The target is a DUF952 domain-containing protein from Chloroflexota, possibly a single domain of it.

Target sequence: MFHLCTIDAWNHAQLAGSYQADSLHTEGFIHCSTNEQWPHVRRARFAGRDDLVLLAIDPELLRWPVVWEPGGEGNQVFPHVYGPLNLDAVISVQILPT

Starting antibody Fv, with the heavy chain (HC) and light chain (LC) each numbered sequentially: VH: QVQLVQSGAEVKKPGSSVKVSCKASGGSSSFSSDIYSWVRQAPGQGLEWMGGIILLYDITNYAQKFQGRVTITADESTSTAYMELSSLRSEDTAVYYCAREGLFIPMGVWGQGTTVTVSS VL: DIQMTQSPSSVSTSVGDRVTITCRASQDIVFMLAWYQQKPGKAPKLLIYDADKLQSGVPSRFSGSGSGTDFTLTISTLQPEDFATYYCQQLYSDPLTFGGGTKVDIK

Computed backbone of the complex, before any changes:
């Protein structure tokens, strides 16, 4: 399971001890993606950004539930995390090119 | 079935500007949920991406080569995307295409192309 | 910018032949690659997206494969309507670059 965020947001999460996206406060969950979804999400939502990281997440280590829901246009369902990400569920971090 | 209809051919002088329109019609998806890209092709040459607009997120991106000369806009009320290229040179002589992308399927629908000829 | 190197630049072939076209990215693009067909005076037509997914309405004689940096378009049994120029495109990172094209001509 994957999540796209800025490196600043990830750095703040490491200092705070957990990761919270703005969507957690505005929509009630954190947007995540499958391996086959995240490159398309990056293209559509984050085009031209040079400050992105890709978080690889083990959903079995998450403290908050994952719910598979429609997340936009088309017929695809996306994994949504209904709470902050505990950092020990993040198994890798990749800096992405522009 | 979505169709993209572009404005007609134009002949321009060096130093002027051109604005090409691309009207989306038909099909089931809304104009505001799609990505519209502009791609040009010089005579006898390959395809060159110029930039695009991601309407759902209000994001516009340009290839660095065209940064400062190209402006891509859209009018949701008329389902029309626009590309304006300024400070035209003879090297800008090309066919200009608009293309529609969905969130998961790239440039699946293309306009018919607009020939722009830049000559003194 | 991600450079897309397409080969061969042209091929002379016959109806019924198998045609293979390759595309190499200058860096890892995962699977974010599309293939297009273009006939003279016409707009490009999408054939393959996400490296190996066939676009709706495209004949099954077209197939794509590869990931990372090396990608292939295959036409299993060339038909008369398949004589055209073919382009790959990466959609991983802006600017969305195309390969130089491969012209498939009748022998």
């Amino acid at each position: 399971m994957f999540h796209l965020c800025t490196i600043d947001a990830w750095n703040h999460a490491q200092l705070a001890g957990s990761y919270q996206a703005d969507s957690l406060h505005t929509e009630g969950f954190i947007h995540c993606s499958t391996n086959e979804q995240w490159p398309h999400v990056r293209r559509a939502r984050f085009a031209g950004r040079d400050d992105l990281v890709l978080l690889a997440i083990d959903p079995e280590l998450l403290r908050w539930p994952v719910v598979w829901e429609p997340g936009g246009e088309g017929n695809q369902v996306f994994p949504h995390v209904y709470g902050p990400l505990n950092l020990d569920a993040v198994i890798s971090v990749q800096i992405l090119p522009t | 079935q979505v169709q993209l209809v572009q404005s007609g051919a134009e002949v321009k002088k060096p130093g002027s500007s051109v604005k090409v329109s691309c009207k989306a019609s038909g099909g089931s998806s809304s104009f505001s949920s799609d990505i519209y890209s502009w791609v040009r092709q010089a005579p006898g040459q390959g395809l060159e991406w110029m930039g695009g607009i991601i309407l759902l997120y209000d994001i516009t991106n340009y290839a660095q080569k065209f940064q400062g000369r190209v402006t891509i806009t859209a009018d949701e009320s008329t389902s029309t995307a626009y590309m304006e290229l300024s400070s035209l040179r003879s090297e800008d002589t090309a066919v200009y295409y608009c293309a529609r992308e969905g969130l998961f399927i790239p440039m699946g629908v293309w306009g018919q192309g607009t020939t722009v000829t830049v000559s003194s | 910018d991600i450079q897309m190197t397409q080969s061969p630049s042209s091929v002379s072939t016959s109806v019924g032949d198998r045609v293979t076209i390759t595309c190499r990215a200058s860096q890892d693009i995962v699977f974010m690659l599309a293939w297009y067909q273009q006939k003279p005076g016409k707009a490009p037509k999408l054939l393959i997206y996400d490296a190996d997914k066939l676009q709706s309405g495209v004949p099954s004689r077209f197939s794509g494969s590869g990931s990372g940096t090396d990608f292939t378009l295959t036409i299993s049994t060339l038909q008369p309507e398949d004589f055209a120029t073919y382009y790959c495109q990466q959609l991983y990172s802006d600017p969305l670059t195309f390969g130089g094209g491969t012209k498939v001509d009748i022998k």

All structures here, and all verdicts on whether binding rises, falls or holds, are computed rather than measured.

## Candidate 1

HC I54->L + LC D50->F + LC L96->M is a far poorer predicted binder than the starting design. Originally HC I54 rests against target A44, LC D50 hydrogen-bonds to target H40, and LC L96 lies against target R43. The variant cannot be placed reliably, so its contacts are unknown. Phenylalanine cannot reproduce the aspartate's hydrogen bond, which is one possible cause.

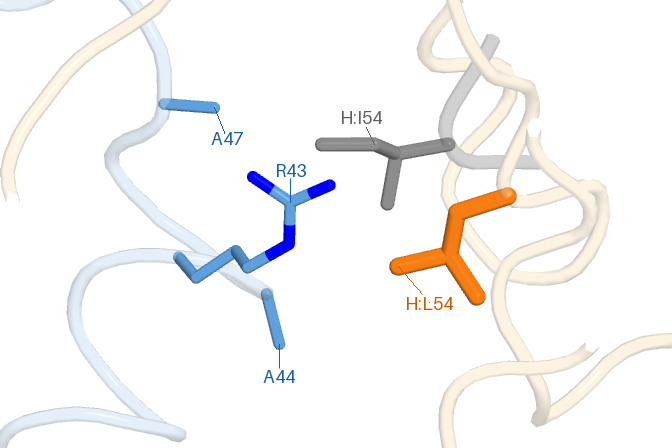
HC I54->L near target R43, A44 and A47, with the old side chain gray, the new one orange and target residues blue. In every panel, a dashed line is a polar contact in that particular model; some don't hold up in repeat predictions, and the text doesn't count them.

## Candidate 2

HC I35->V + HC L103->I + LC L96->W ranks lower than the starting design. In CDR-H3, HC I103 turns a glancing contact into packing with target H40, V41, A44 and E73, and its backbone hydrogen-bonds to target H40 and R43. LC W96 adds target A47, while HC V35 stays peripheral. LC Y92, however, loses its backbone hydrogen bond to target R42. That loss may matter, but the mostly richer contacts do not explain the decline.

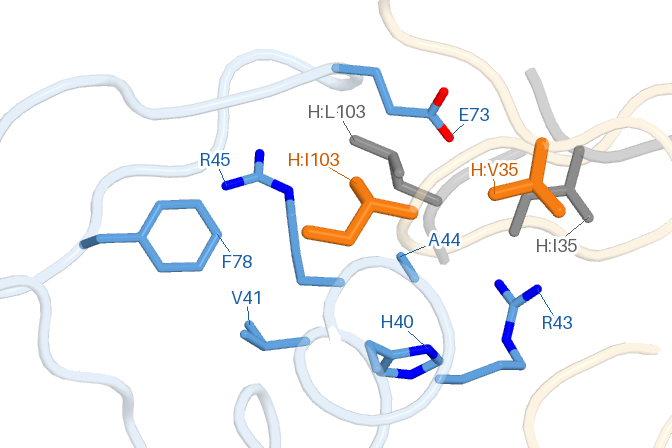
HC L103->I and HC I35->V near target H40, V41, R43, A44 and E73.

## Candidate 3

With LC F31->L + LC L91->E + LC Y92->W, the modelled interface deteriorates. In CDR-L1, LC F31 covers target E36 and P39, whereas leucine makes no lasting contact. LC E91 only grazes target R43, forming no salt bridge. LC W92 keeps the tyrosine's contacts and also reaches target P97 and the T98 backbone. Losing the aromatic ring at LC 31 may outweigh those gains.

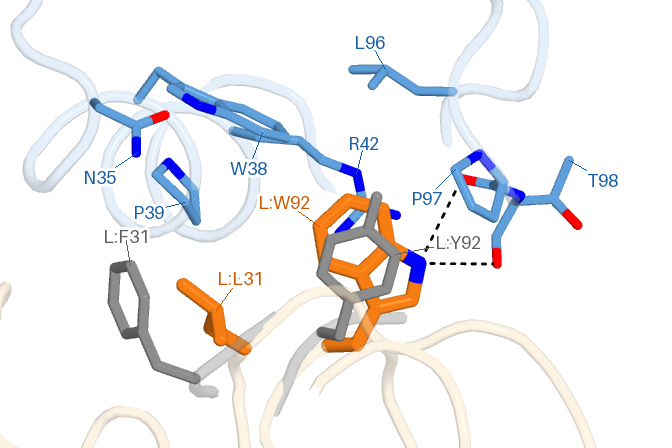
LC Y92->W and LC F31->L near target W38, P39, R42, P97 and T98.

## Candidate 4

LC M32->Y + LC L91->Q + LC Y92->I is predicted to destabilize the complex severely, and no trustworthy binding mode emerges. LC M32 normally fits against target P39 and H40 on the helix, and LC Y92 against target W38 and R42. A rigid ring may not fit where flexible methionine does, and isoleucine lacks tyrosine's flat face, but these effects cannot be separated.

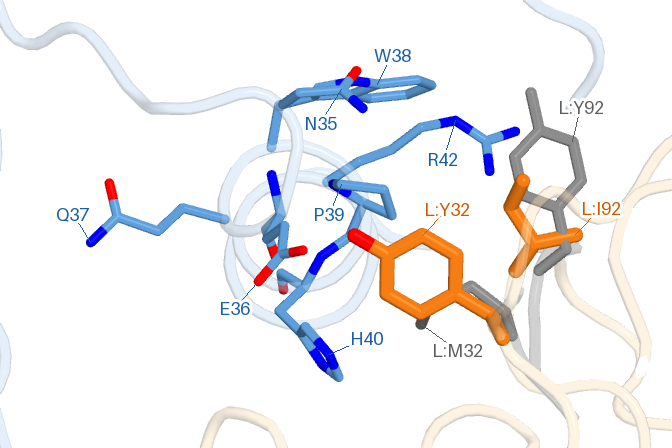
LC M32->Y and LC Y92->I, laid onto the earlier design's pose, near target W38, P39, H40 and R42.

## Candidate 5

HC S33->R + LC D50->Q + LC D94->I ranks far lower, with no dependable placement on the target. The replacements affect the HC S33 contact with target E73, the LC D50 hydrogen bond to target H40, and a faint LC D94 contact with target A47 and G48. Together they make the binder more positive, which may suit a helix bearing target R42, R43 and R45 poorly.

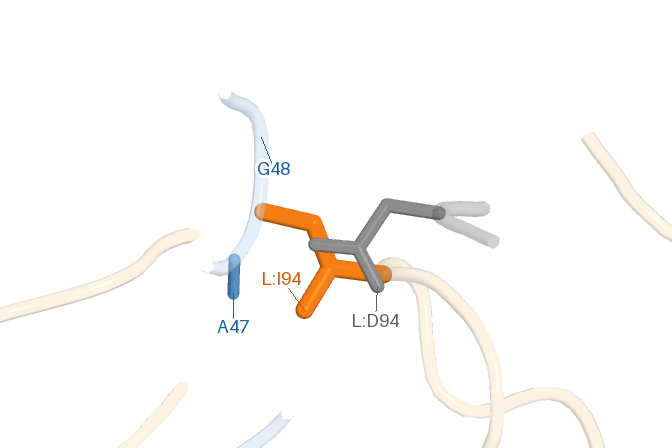
LC D94->I beside target A47 and G48.

## Candidate 6

HC I35->F + HC Y57->K + LC Y92->K is predicted to be very harmful, and the model cannot settle on a complex. HC Y57 had leaned on target A44 and R45, and LC Y92 on target W38 and R42. Both rings become lysines at sites next to arginines, so repulsion and lost packing are plausible causes. HC 35, previously marginal, also gains bulk.

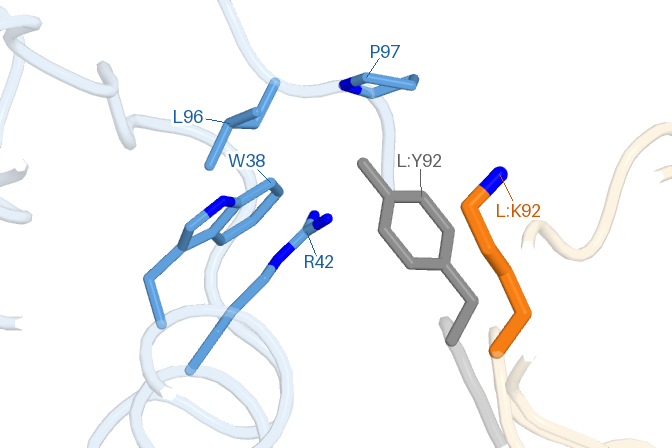
LC Y92->K near target W38, R42, L96 and P97.

## Candidate 7

HC I35->S + LC F31->A + LC L96->I makes a poorer predicted binder. LC I96 preserves the contact with target R43, but HC S35 loses a faint contact and LC A31 no longer reaches target E36 or P39. A new hydrogen bond from HC Y57 to target R45 does not compensate. As in candidate 3, a smaller residue at LC 31 seems to leave useful surface uncovered.

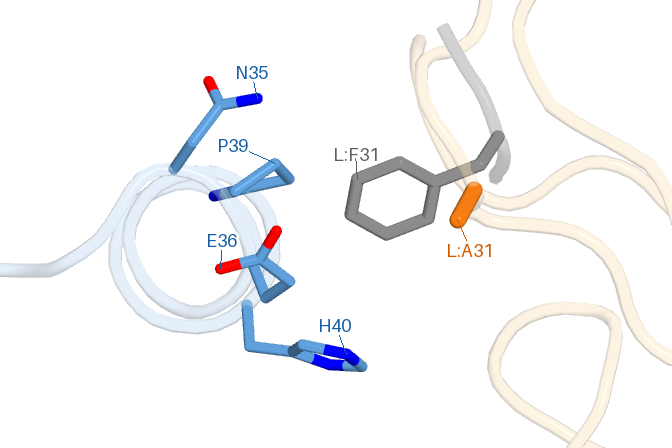
LC F31->A near target N35, E36, P39 and H40.

## Candidate 8

Under LC M32->F + LC D94->Y + LC L96->T, the modelled interface deteriorates sharply, leaving no reliable contacts to inspect. The original residues meet target P39 and H40, graze target A47 and G48, and lie against target R43, respectively. An aromatic at LC 32 again accompanies a large decline, which hints at limited room there, though other replacements are present both times.

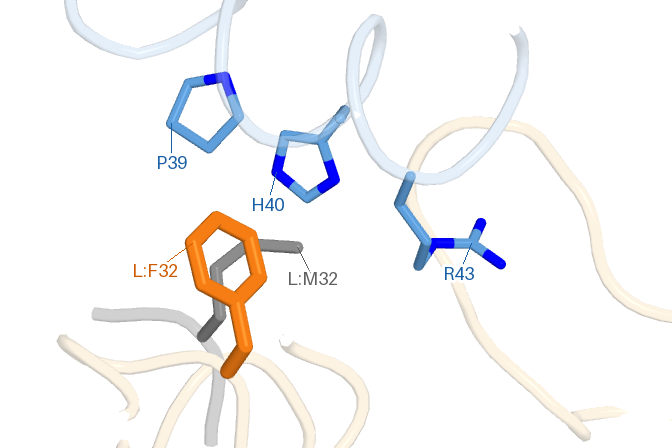
LC M32->F near target P39, H40 and R43.

## Candidate 9

HC F104->V alone is predicted to be harmful. The CDR-H3 phenylalanine spans target Q37 and H40 on the helix, Q76 in a loop and F78 in a strand. Valine retains only target H40, and HC I54 also slips off target A44. A short, branched side chain probably cannot bridge these parts of the target. The starting design is still the running best.

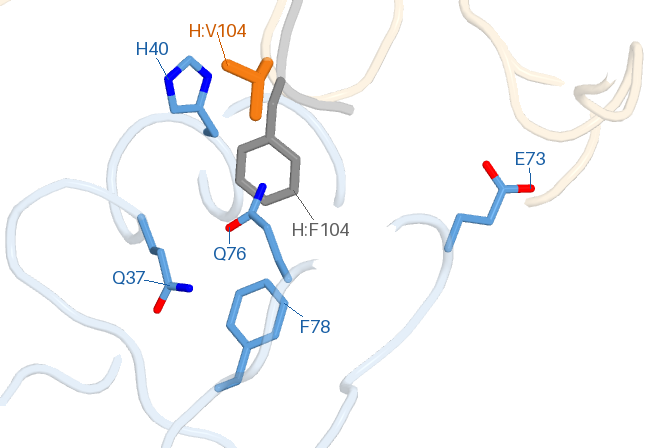
HC F104->V near target Q37, H40, Q76 and F78.

## Candidate 10

HC I54->R alone gives a better predicted binder and becomes the running best. This CDR-H2 position rests against target A44 both before and after the replacement. Arginine's long aliphatic stem can supply nonpolar contact while its charged tip stays in water. No new interaction appears, however, so the contacts leave the gain unexplained.

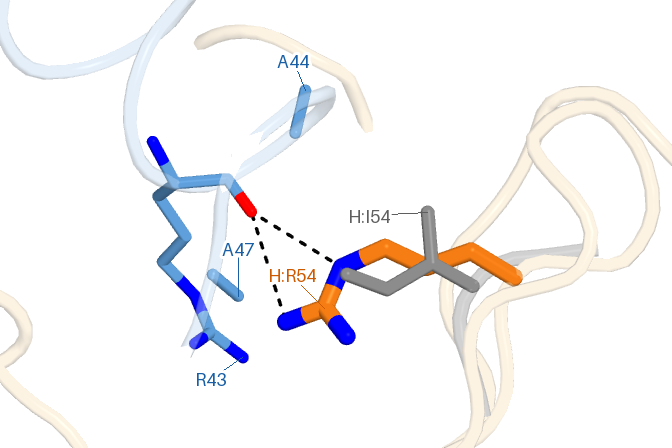
HC I54->R near target R43, A44 and A47.

## Candidate 11

HC Y57->R + LC Q27->F + LC L91->I ranks far below the running best. HC R57 gives up target A44 and puts its positive charge close to target R45. LC F27 gains target P97, but LC I91 draws back from target R43, and LC Y92 loses target W38. Charge repulsion at HC 57 is a likely contributor, consistent with the lysine in candidate 6.

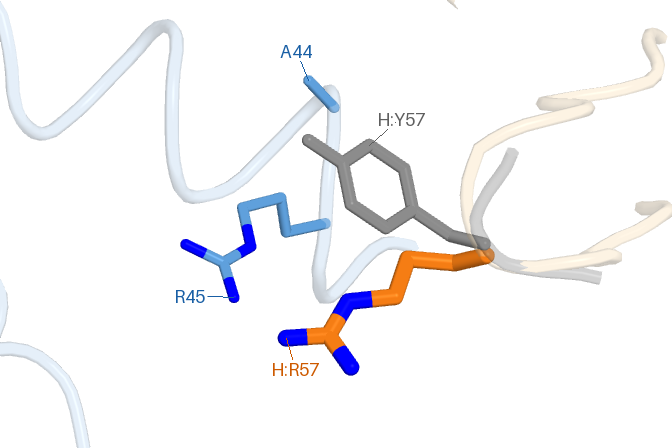
HC Y57->R beside target A44 and R45.

## Candidate 12

HC S37->R + LC Y92->W + LC D94->L is predicted to destabilize the complex. In the running best, LC D94 forms a salt bridge with target R43. Leucine trades this for packing with target A47 and G48, while HC R37 brings a like charge near the same arginine. LC W92 keeps the tyrosine's contacts, so the less favorable electrostatics around target R43 seem the likelier cause.

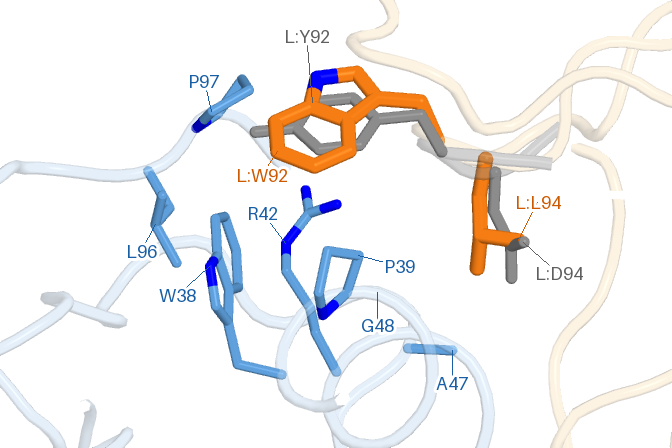
LC Y92->W and LC D94->L near target W38, R42, A47, G48 and P97.

## Candidate 13

With HC F104->M + LC Y92->W + LC S93->N, the modelled interface improves, and all three join HC R54 in the running best. HC M104 keeps target Q37, H40 and Q76 and exchanges target F78 for E36, suggesting that methionine has the reach valine lacked. In CDR-L3, LC W92 adds packing with target R42 and a hydrogen bond to the target P97 backbone. LC N93 hydrogen-bonds to target R42, where serine bonded to the target T98 backbone.

Elsewhere, HC Y57 shifts from target R45 to a hydrogen bond with target E73, and the LC D94 salt bridge disappears. No single replacement can take the credit.

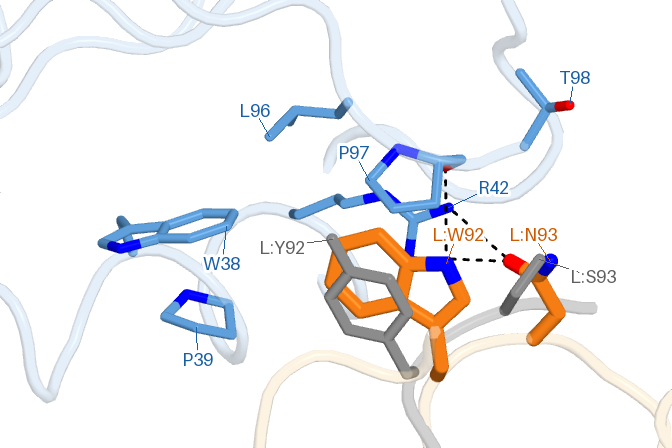
LC Y92->W and LC S93->N near target W38, R42, P97 and T98.

## Candidate 14

HC L103->P + LC V30->M + LC N93->F is a poorer predicted binder. HC L103 had met target H40 and F78 and made a backbone hydrogen bond to H40; proline, with its constrained backbone, merely brushes target E73. LC M30 adds target P39. LC F93 spreads over target R42, G48, R49 and T98, but both LC 93 and LC W92 lose their hydrogen bonds to R42. The added nonpolar contact apparently cannot offset these losses.

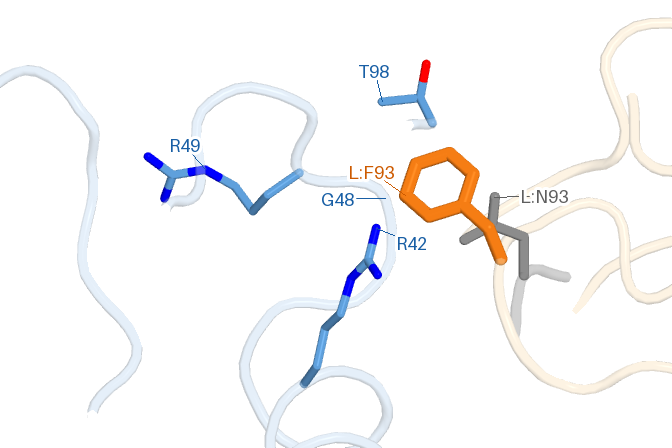
LC N93->F near target R42, G48, R49 and T98.

## Candidate 15

HC E101->W + HC L103->Q + LC D28->L ranks much lower. HC W101 still touches target R43 but cannot form the glutamate's salt bridge. HC Q103 makes backbone hydrogen bonds to target H40 and R43, yet loses leucine's packing with target H40 and F78. LC L28 keeps the contact with target P97. The lost charge pair and lost packing in CDR-H3 probably both contribute.

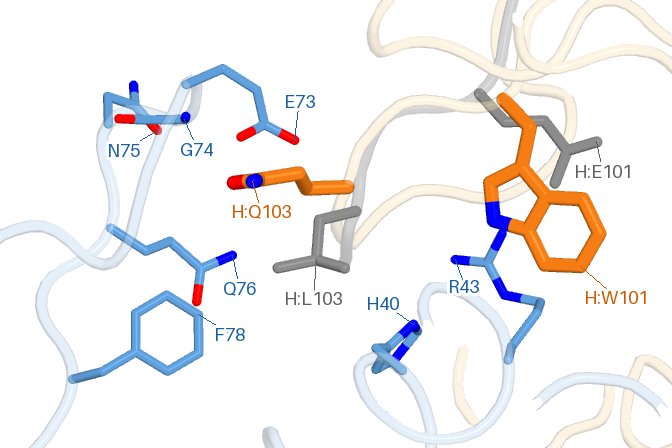
HC L103->Q and HC E101->W near target H40, R43, E73 and F78.

## Candidate 16

HC I59->T + HC L103->F + LC Q55->A is predicted to stabilize the complex, and all three carry forward into the running best. HC F103 keeps the backbone hydrogen bond to target H40 and extends its packing from target H40 and F78 to V41, A44, E73 and Q76. The ring appears to fill the space between the helix and the neighboring loop and strand. HC 59 and LC 55 make no persistent target contact before or after, so phenylalanine is the likeliest source of the gain, though it is not tested alone.

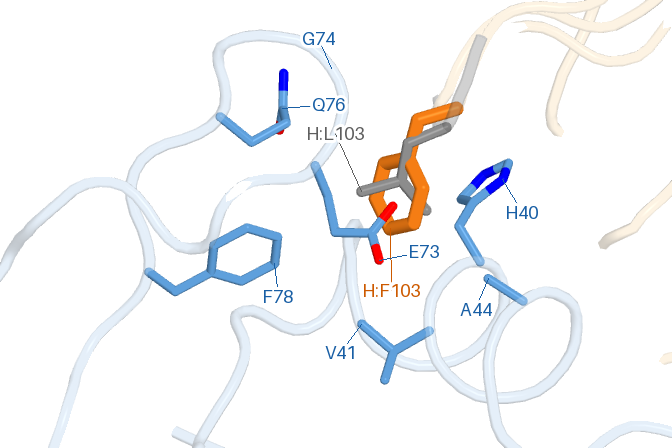
HC L103->F among target H40, V41, A44, E73, Q76 and F78.

## Candidate 17

HC I35->N + HC Y57->N + LC F31->W is predicted to be harmless, ranking about level with the running best, which stays in place. HC N57 loses the hydrogen bond to target E73, and HC N35 loses a faint contact with target R43. LC W31 keeps target P39 and swaps target E36 for N35 and W38. The larger ring may offset the losses, or all three replacements may matter little.

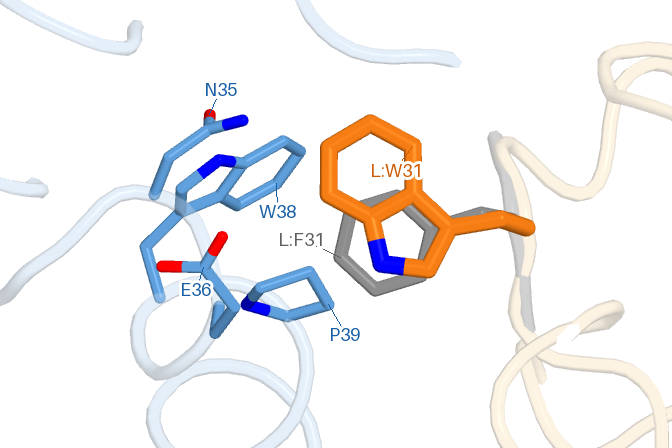
LC F31->W near target N35, E36, W38 and P39.

## Candidate 18

LC W92->F alone ranks lower and is not kept. Phenylalanine retains packing with target R42 and P97 and the backbone hydrogen bond to R42. It loses target W38 and the hydrogen bond to the target P97 backbone. LC Q27 and LC D28 also release target T98 and P97, and a restored salt bridge from LC D94 to target R43 does not make up the difference. Tryptophan's larger ring and its NH donor probably both help here.

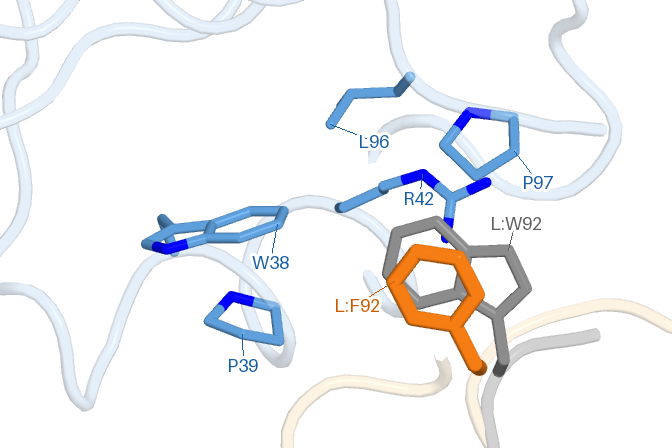
LC W92->F near target W38, P39, R42 and P97.

## The overall best and what the target favors

Candidate 16 is the overall best, a far better predicted binder than the starting design, with a confidently modelled interface. It carries HC I54->R + HC I59->T + HC L103->F + HC F104->M + LC Q55->A + LC Y92->W + LC S93->N.

Final sequence: VH: QVQLVQSGAEVKKPGSSVKVSCKASGGSSSFSSDIYSWVRQAPGQGLEWMGGIRLLYDTTNYAQKFQGRVTITADESTSTAYMELSSLRSEDTAVYYCAREGFMIPMGVWGQGTTVTVSS VL: DIQMTQSPSSVSTSVGDRVTITCRASQDIVFMLAWYQQKPGKAPKLLIYDADKLASGVPSRFSGSGSGTDFTLTISTLQPEDFATYYCQQLWNDPLTFGGGTKVDIK

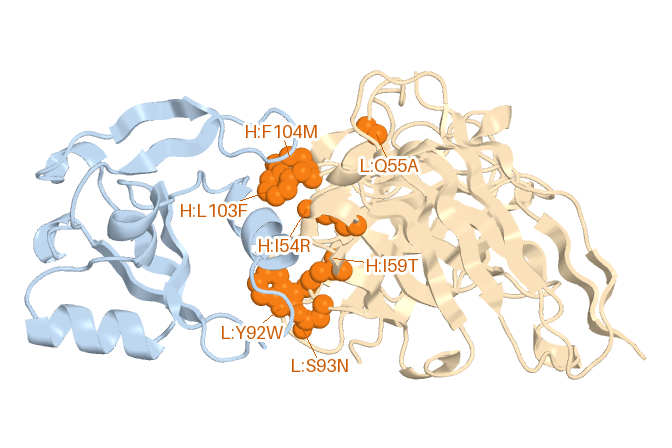
The whole final complex, with the target pale blue, the binder pale orange and side chains that differ from the start as orange spheres.

The predictions favor a binder that grips the target helix from Q37 to R45 with both chains. On the heavy chain, they favor phenylalanine at HC 103 between target H40, V41 and F78, a long nonpolar side chain at HC 104 reaching target H40 and Q76, and HC E101 paired with target R43. Arginine is preferred to isoleucine at HC 54, for reasons the contacts do not reveal.

On the light chain, they favor tryptophan at LC 92 across target W38, R42 and P97, with a hydrogen-bonding neighbor such as LC N93. They also support an aromatic at LC 31 over target P39, and keeping flexible LC M32 and polar LC D50 against target H40, although these positions change only in combination with others.

The predictions argue against positive charge beside target R43 or R45, short side chains at HC 104 or LC 31, aromatics at LC 32, and proline or glutamine at HC 103. They also caution against trading hydrogen bonds to target R42, or the HC E101 salt bridge, for extra nonpolar contact.